# Designing a minibinder against UPF0235 protein IPM54_15470

This site on UPF0235 protein IPM54_15470, from Polyangiaceae, poses a problem of mixed chemistry. Its strands and loops set aliphatic side chains among arginines, carboxylates and serines, so a binder has to cover nonpolar surface without stranding polar groups away from water.

Target sequence: MSQPPNSLPGEWDRLEVSERAGAVRFSVHVRPRSSRSAIIGVRDGSLDVALTSPPAEGAANDELRKLLARAFEVTRRDVNIIVGLASRSKLIEINGITPALVRELLSKAKR

Starting binder, a helical design of 84 residues: NELLREIREFLEKLVREMRRNPGDRRKRREIRADMLLLRRFAEIEQRRQLREAGRSPGVEELRREFERLFRMFERALREIDALD

Here is the predicted structure of the unmutated complex.
């Protein structure tokens, strides 16, 4: 029954990130049909993301890749959806980045 | 629940790969890491779906679906660990 406290302070450190051979992996949850395309925060160890596209369409996945590629300064080709292609909950892999750089870039993108 | 089906199918693929490569220690380590990552993803999703379901009539079936999935992970990890 207990709820986690307010997650805003230290928010990006709470993203659960794993590293494999020059890539990072983490969970993303998509809020579709939002007014803007943006990284919102971290919830339950997962990255919370708003997209403008309707849910469960290829356009939403393309928008997600574009958003993450820009935020993490990699190409869209470096952003892969490993699980959950048709789901709002997705397991993402990004090549060419480290867990430390993930936290740094998320912090900069939100300022 | 299509996401749970995707998770189960990916785990089944990992188990088949493990069984095809029983003596390959490097491959076993990679497969085990993938199993653990996938289990963590399923754990995060479980919390999300149960929170959304609340006290709805479908929550008990949802719980049972996740219990079955986690038993599959448990068996798979026990099997790969037994090869060490």
């Amino acid at each position: 029954m207990s709820q986690p406290p307010n997650s805003l302070p230290g928010e990006w450190d709470r993203l659960e990130v794993s590293e494999r051979a020059g890539a990072v992996r983490f969970s993303v949850h998509v809020r579709p049909r939002s007014s803007r395309s943006a990284i919102i925060g971290v919830r339950d160890g997962s990255l919370d993301v708003a997209l403008t596209s309707p849910p469960a369409e290829g356009a939403a996945n393309d928008e997600l890749r574009k958003l993450l590629a820009r935020a993490f300064e990699v190409t869209r080709r470096d952003v892969n959806i490993i699980v959950g292609l048709a789901s709002r909950s997705k397991l993402i892999e990004i090549n060419g980045i480290t867990p430390a750089l993930v936290r740094e870039l998320l912090s900069k993108a939100k300022r | 629940n299509e996401l749970l089906r995707e998770i189960r199918e990916f785990l089944e693929k990992l188990v088949r790969e493990m069984r095809r490569n029983p003596g390959d220690r490097r491959k076993r380590r990679e497969i085990r890491a993938d199993m653990l990552l996938l289990r963590r993803f399923a754990e995060i999703e479980q919390r999300r779906q149960l929170r959304e379901a609340g006290r709805s009539p479908g929550v008990e079936e949802l719980r049972r679906e996740f219990e079955r999935l986690f038993r599959m992970f448990e068996r798979a990890l026990r099997e790969i660990d037994a090869l060490d």

All structures and outcomes here are computed predictions, untested by experiment. Each trial mutates the baseline, meaning the best design so far. Target residues are labeled as such, and all others belong to the binder.

## 1. E2K/L3R/R40W

Predicted binding for E2K/L3R/R40W shows a large loss relative to the starting baseline. On helix 2, R40 gives up its salt bridge with target E16, and tryptophan lies against target E16, D44 and G45. Losing a positive charge in this acidic patch is a plausible cause. Position 3 still touches target S87, and position 2 makes no lasting contact.

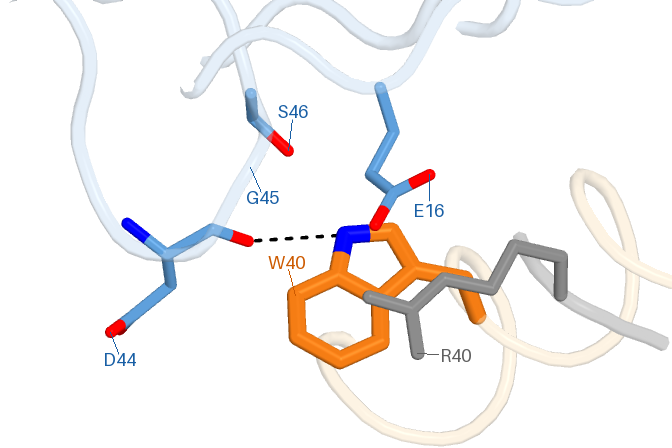
R40W beside target E16, D44 and G45, with the old side chain gray, the new one orange and target residues blue. Only one of the repeated predictions is pictured each time, with dashes for its possible hydrogen bonds; a bond that most other predictions lack is treated as absent in the text.

## 2. L38W/R47H

When L38W/R47H is modeled, the complex is destabilized. L38 only grazes target V83, whereas tryptophan covers target I82, V83 and L91. Position 47 loses its marginal contact with target D44. The added nonpolar contact brings no net benefit, and the contacts do not clearly explain why.

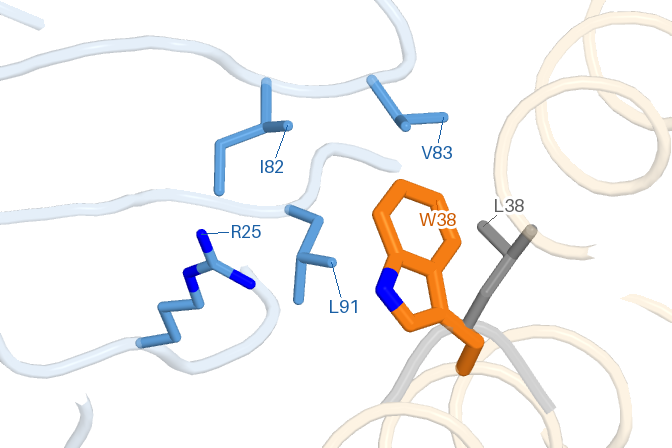
L38W beside target I82, V83 and L91.

## 3. E6M/R48K

The modeled complex suggests that E6M/R48K greatly loosens binding. On helix 1, E6 hydrogen-bonds to the backbone of target G84, while methionine merely rests on target G84, A86 and S87. Position 48 leaves target H29 for target D44, and L3 loses target S87. Either lost hydrogen bond could matter.

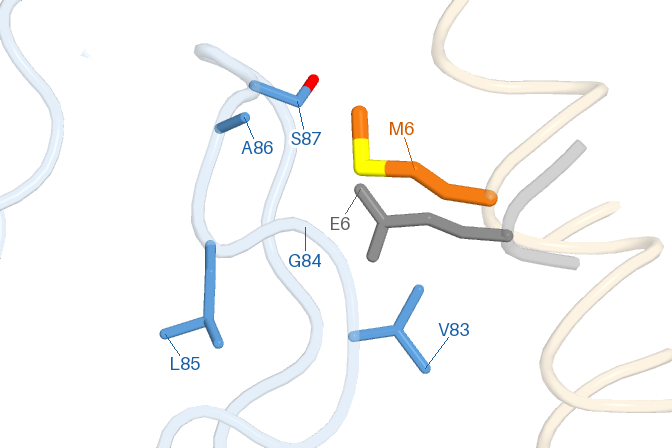
E6M beside target G84, A86 and S87.

## 4. L3V/D34A/R51K

For L3V/D34A/R51K, predicted binding is at parity with the baseline, which is kept. Valine still meets target S87. Alanine removes the salt bridges to target R20 and R25, while K51 escapes the repulsion between R51 and target R43. R48 also loses target H29. These polar contacts are either dispensable or offset by other changes.

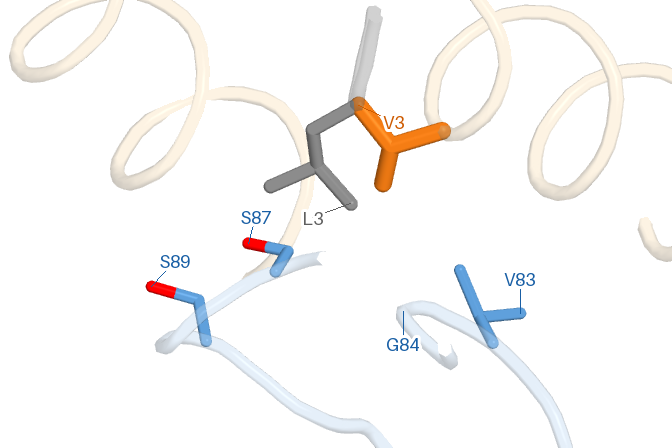
L3V beside target G84, S87 and S89.

## 5. E6R/F41P/R48Q

Modeling E6R/F41P/R48Q destabilizes the complex. F41, on helix 2, spans target S27, V83, S89, K90 and L91; proline reaches only target S89 and may also strain the helix. Hydrogen bonds from positions 6, 45 and 48 disappear too, so no single mutation can be blamed.

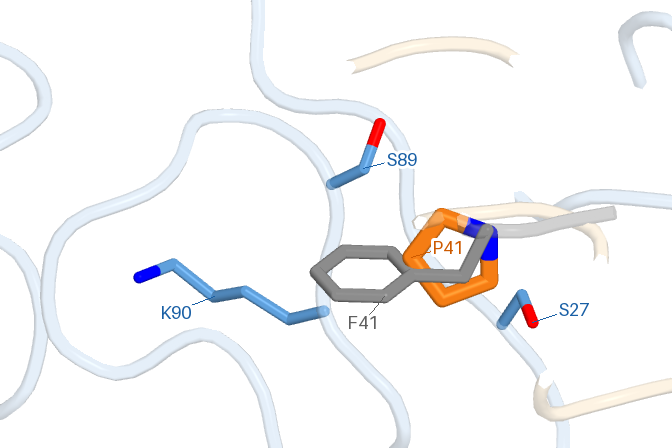
F41P beside target S27, S89 and K90, with the old binder laid onto the new pose.

## 6. I7A/L37Y/F41L

The model suggests that I7A/L37Y/F41L loosens binding severely. In the baseline, L37 lies on target R25 and L91, F41 covers the neighboring strand surface, and I7 brushes target V83. The variant cannot be placed reliably, so its contacts are unknown, though disrupted central packing is a reasonable guess.

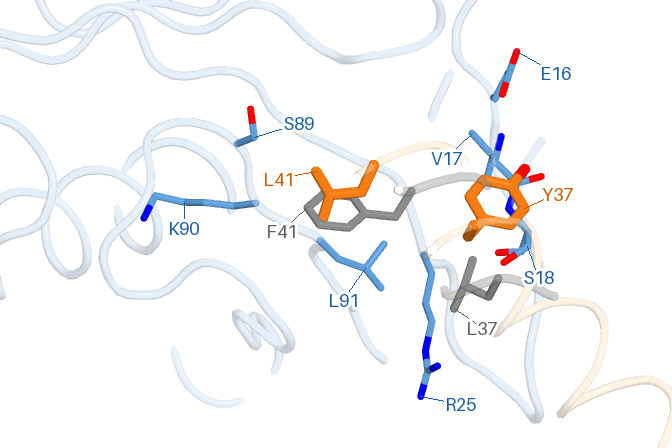
L37Y and F41L with target R25, S89, K90 and L91.

## 7. L3M/I7F

Predicted binding for L3M/I7F is a loss relative to the baseline. Methionine adds target V83 and G84 to the existing contact with target S87, and phenylalanine presses more fully on target V83. Extra bulk on this face of helix 1 may fit poorly, although the contacts reveal no penalty.

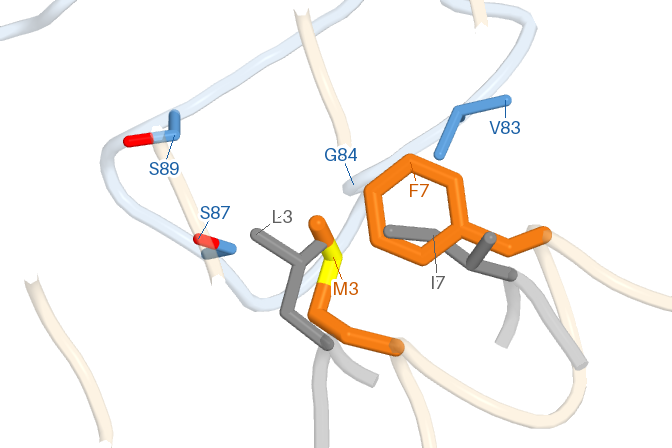
L3M and I7F beside target V83, G84 and S87.

## 8. R8E/I44V/I80L

When R8E/I44V/I80L is modeled, the complex is stabilized, and this variant becomes the baseline. I44 skims target E16, S27, D44 and S46, whereas the smaller valine settles against target D44. R40 also gains packing on target E16. Helix 2 may sit better, but positions 8 and 80, away from the interface, could contribute through the fold or overall charge.

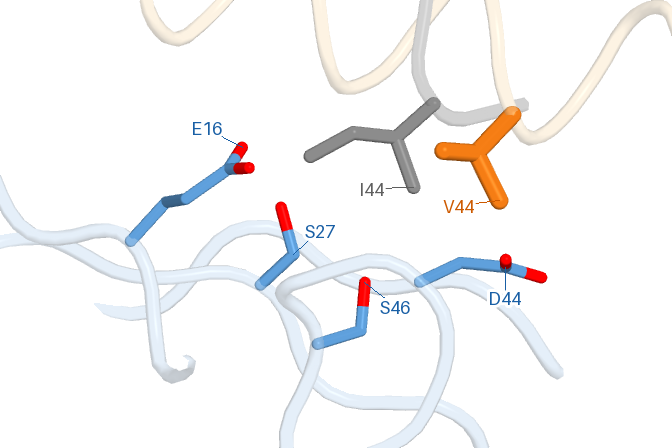
I44V beside target E16, S27, D44 and S46.

## 9. E30D/D34Y/E45D

The model suggests that E30D/D34Y/E45D binds far more loosely than the new baseline. There, E30 rests on target R20, D34 bonds with target S18, R20 and R25, and E45 hydrogen-bonds to target S89. Shorter acids and a bulky ring may disrupt this polar network, but the variant's placement is too uncertain to tell.

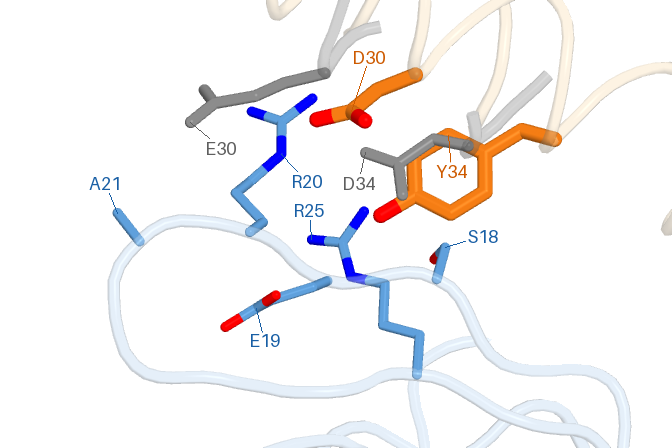
D34Y and E30D near target S18, R20 and R25, with the variant laid onto the earlier design's pose.

## 10. A33G/L37N

For A33G/L37N, computed binding falls below the baseline. L37 lies against target E16, S18, R25 and L91. Asparagine keeps target R25 and hydrogen-bonds to target S18 but leaves target L91, probably a poor exchange for nonpolar burial. Glycine loses only a faint contact with target S18, while E17 and E30 disengage from target R20.

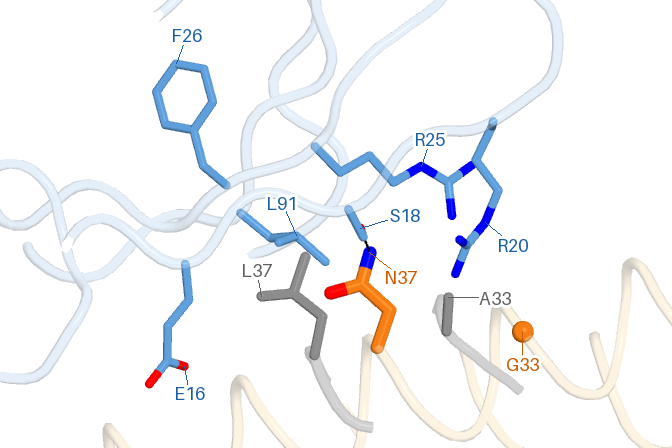
L37N and A33G beside target S18, R25 and L91.

## 11. E6M/E17K/K27F

Modeling E6M/E17K/K27F strongly destabilizes the complex. Methionine again forfeits the hydrogen bond to target G84. E17K turns a salt bridge with target R20 into repulsion, while K27F removes a positive charge near that same arginine. A second large loss involving E6M points toward position 6 without isolating it.

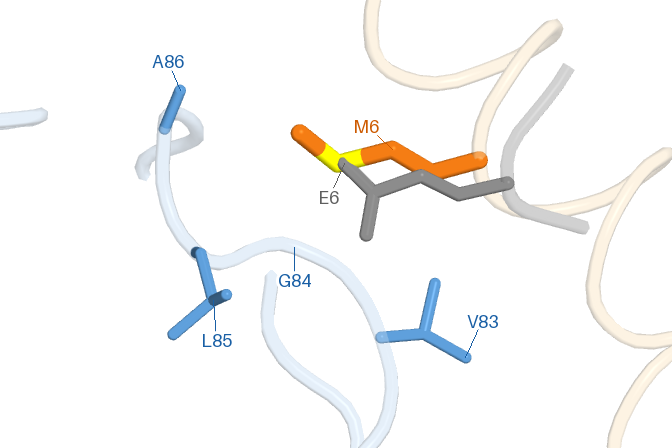
E6M beside target V83, G84 and A86.

## 12. F10L/A33G

The modeled complex suggests that F10L/A33G tightens binding, and both mutations join the baseline. Leucine keeps phenylalanine's contact with target V83 but releases target I82. Glycine, like alanine, just brushes target S18, and E30 gains a hydrogen bond to the backbone of target A21. Smaller side chains may let the helices settle better. The result also makes L37N the likelier culprit in trial 10.

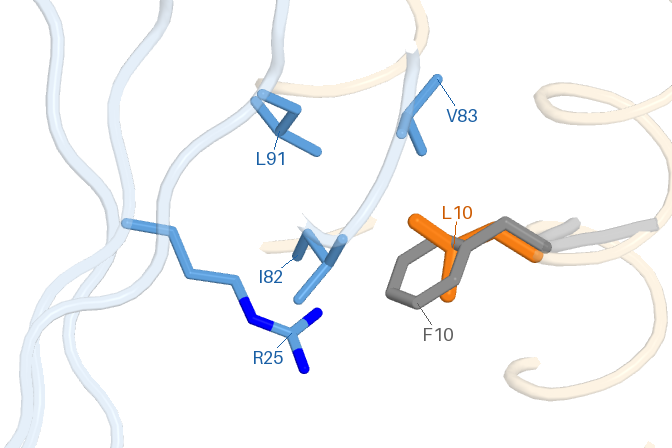
F10L beside target I82, V83 and L91.

## 13. D34Q/F41T/R48T

Predicted binding for D34Q/F41T/R48T shows a large loss against the baseline. T41 hydrogen-bonds to target S27 but gives up the ring's contact with target V83 and K90. Q34 keeps hydrogen bonds without salt bridges, and T48 hardly reaches target H29. Since trial 4 tolerates lost contacts at 34 and 48, F41T is the leading suspect.

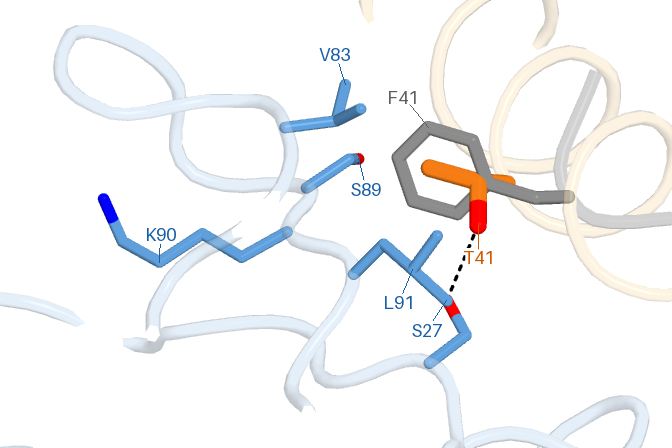
F41T beside target S27, V83, S89 and K90.

## 14. L3Y/D34A

When L3Y/D34A is modeled, the complex is greatly destabilized. Tyrosine keeps target S87, adds target G84 and hydrogen-bonds to the backbone of target S89, yet L10 loses target V83 and V44 loses target D44. Alanine again removes the salt bridges. D34A is tolerated in trial 4, so tyrosine's bulk may be displacing the binder, although the baselines differ.

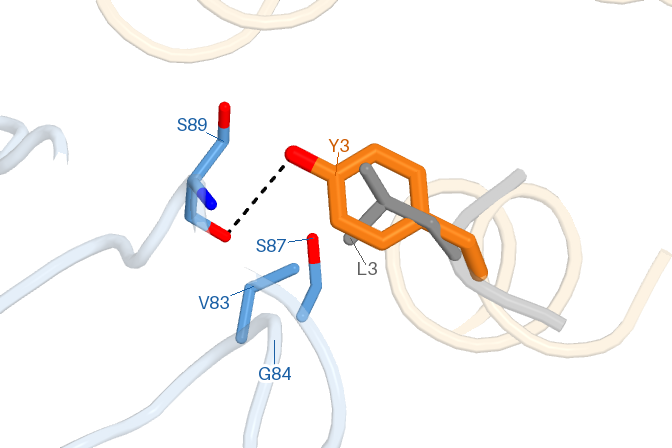
L3Y beside target G84, S87 and S89.

## 15. L3M/L14F

The model suggests that L3M/L14F loosens binding. Position 3 shifts from target S87 to target G84 and S89, while F14 only grazes target R20 and R25. L10 again loses target V83, and E30 loses its bond to target A21. This fits the idea that enlarging helix 1 residues unsettles contacts elsewhere.

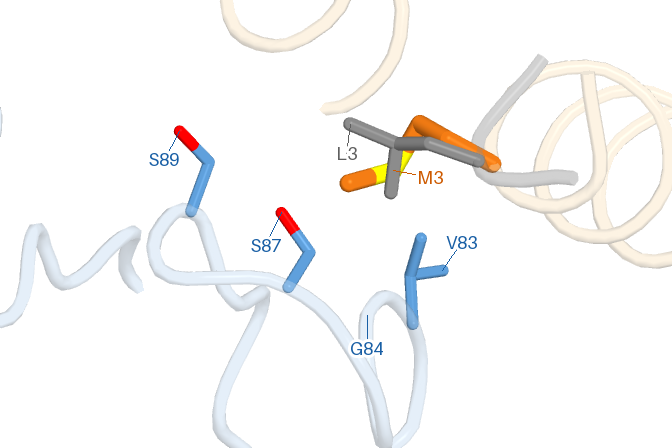
L3M beside target G84, S87 and S89.

## 16. E30K/E45D

For E30K/E45D, computed binding drops far below the baseline. Lysine loses the hydrogen bond to target A21 and most contact with target R20, whose charge it now shares. D45 still bonds to target S89. Charge reversal is the more visible explanation, but a cost from shortening E45 remains possible.

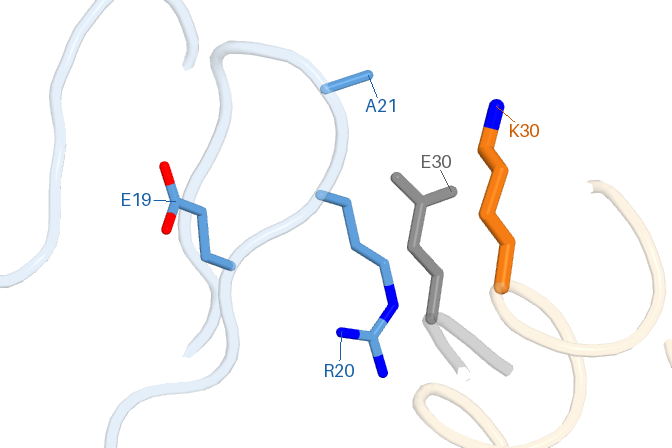
E30K beside target E19, R20 and A21.

## 17. G23N/E43Q

When G23N/E43Q is modeled, the complex is essentially unaffected, and the baseline stays. Neither position 23, in a loop, nor position 43, on helix 2, holds a target contact before or after, which probably explains the tolerance.

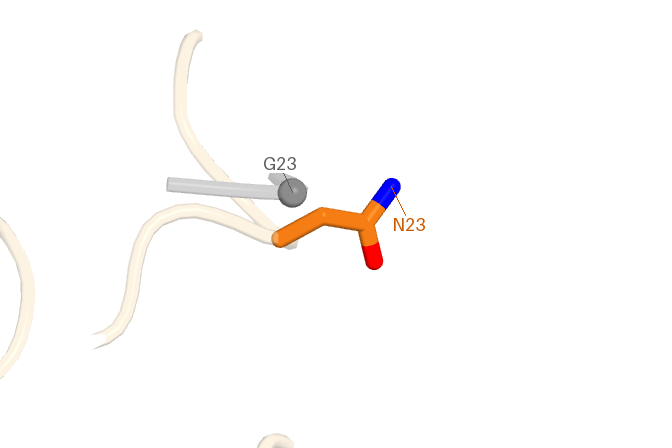
G23N, with no target residue near enough to draw.

## 18. E17R/K27R/D34Q

The modeled complex suggests that E17R/K27R/D34Q leaves binding about the same, and it is not carried forward. R17 replaces a salt bridge to target R20 with repulsion, while R27 sits clear of that arginine. Q34 loses the salt bridges but lies against target R20 and R25 and hydrogen-bonds to the latter. Charge pairing at 17 and 34 therefore appears negotiable.

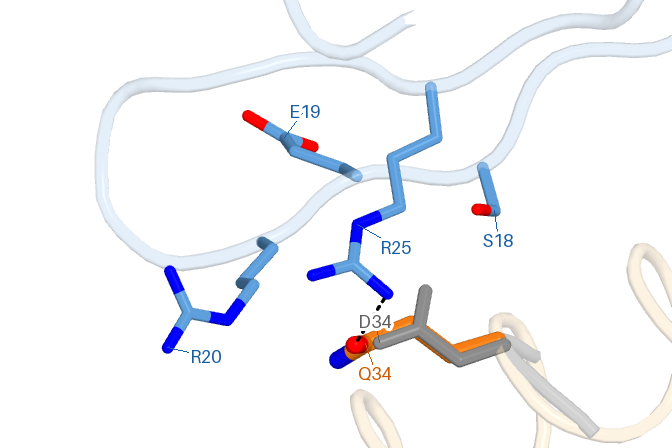
D34Q beside target S18, R20 and R25.

## What this target wants from a binder

The best design comes from trial 12, carries R8E/F10L/A33G/I44V/I80L, and is predicted to bind far better than the start, with a confidently modeled interface.

Final sequence: NELLREIEELLEKLVREMRRNPGDRRKRREIRGDMLLLRRFAEVEQRRQLREAGRSPGVEELRREFERLFRMFERALRELDALD

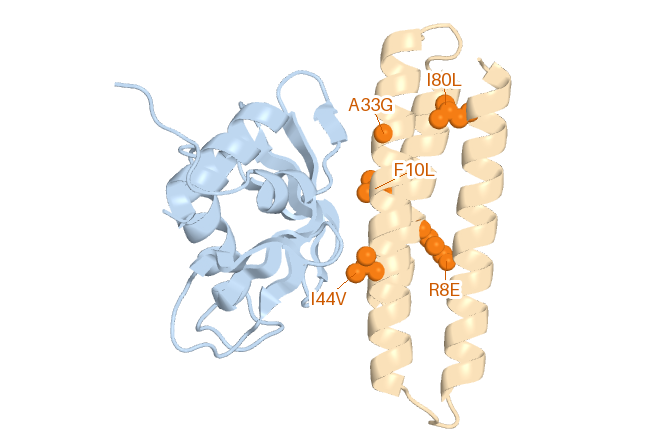
The final complex, with the target pale blue, the binder pale orange and side chains that differ from the start as orange spheres.

The predictions favor a nonpolar center on helix 2, with leucine at 37 against target R25 and L91, and phenylalanine at 41 across target S27, V83, S89 and K90. Around it, they favor keeping glutamate at 6 for the target G84 backbone, at 30 for target R20 and A21, and at 45 for target S89, along with arginine at 40 for target E16. The contacts of E17, D34 and R48 seem less essential. Every trial combines mutations, so these assignments remain inferences.

Modest side chains are favored beside this center, such as leucine or valine at 3, leucine at 10, glycine at 33 and valine at 44. The predictions argue against added bulk at 3, 7, 14 or 38, polar replacements at 37 or 41, and a positive charge at 30. Larger residues here often touch more of the target while predicted binding gets worse.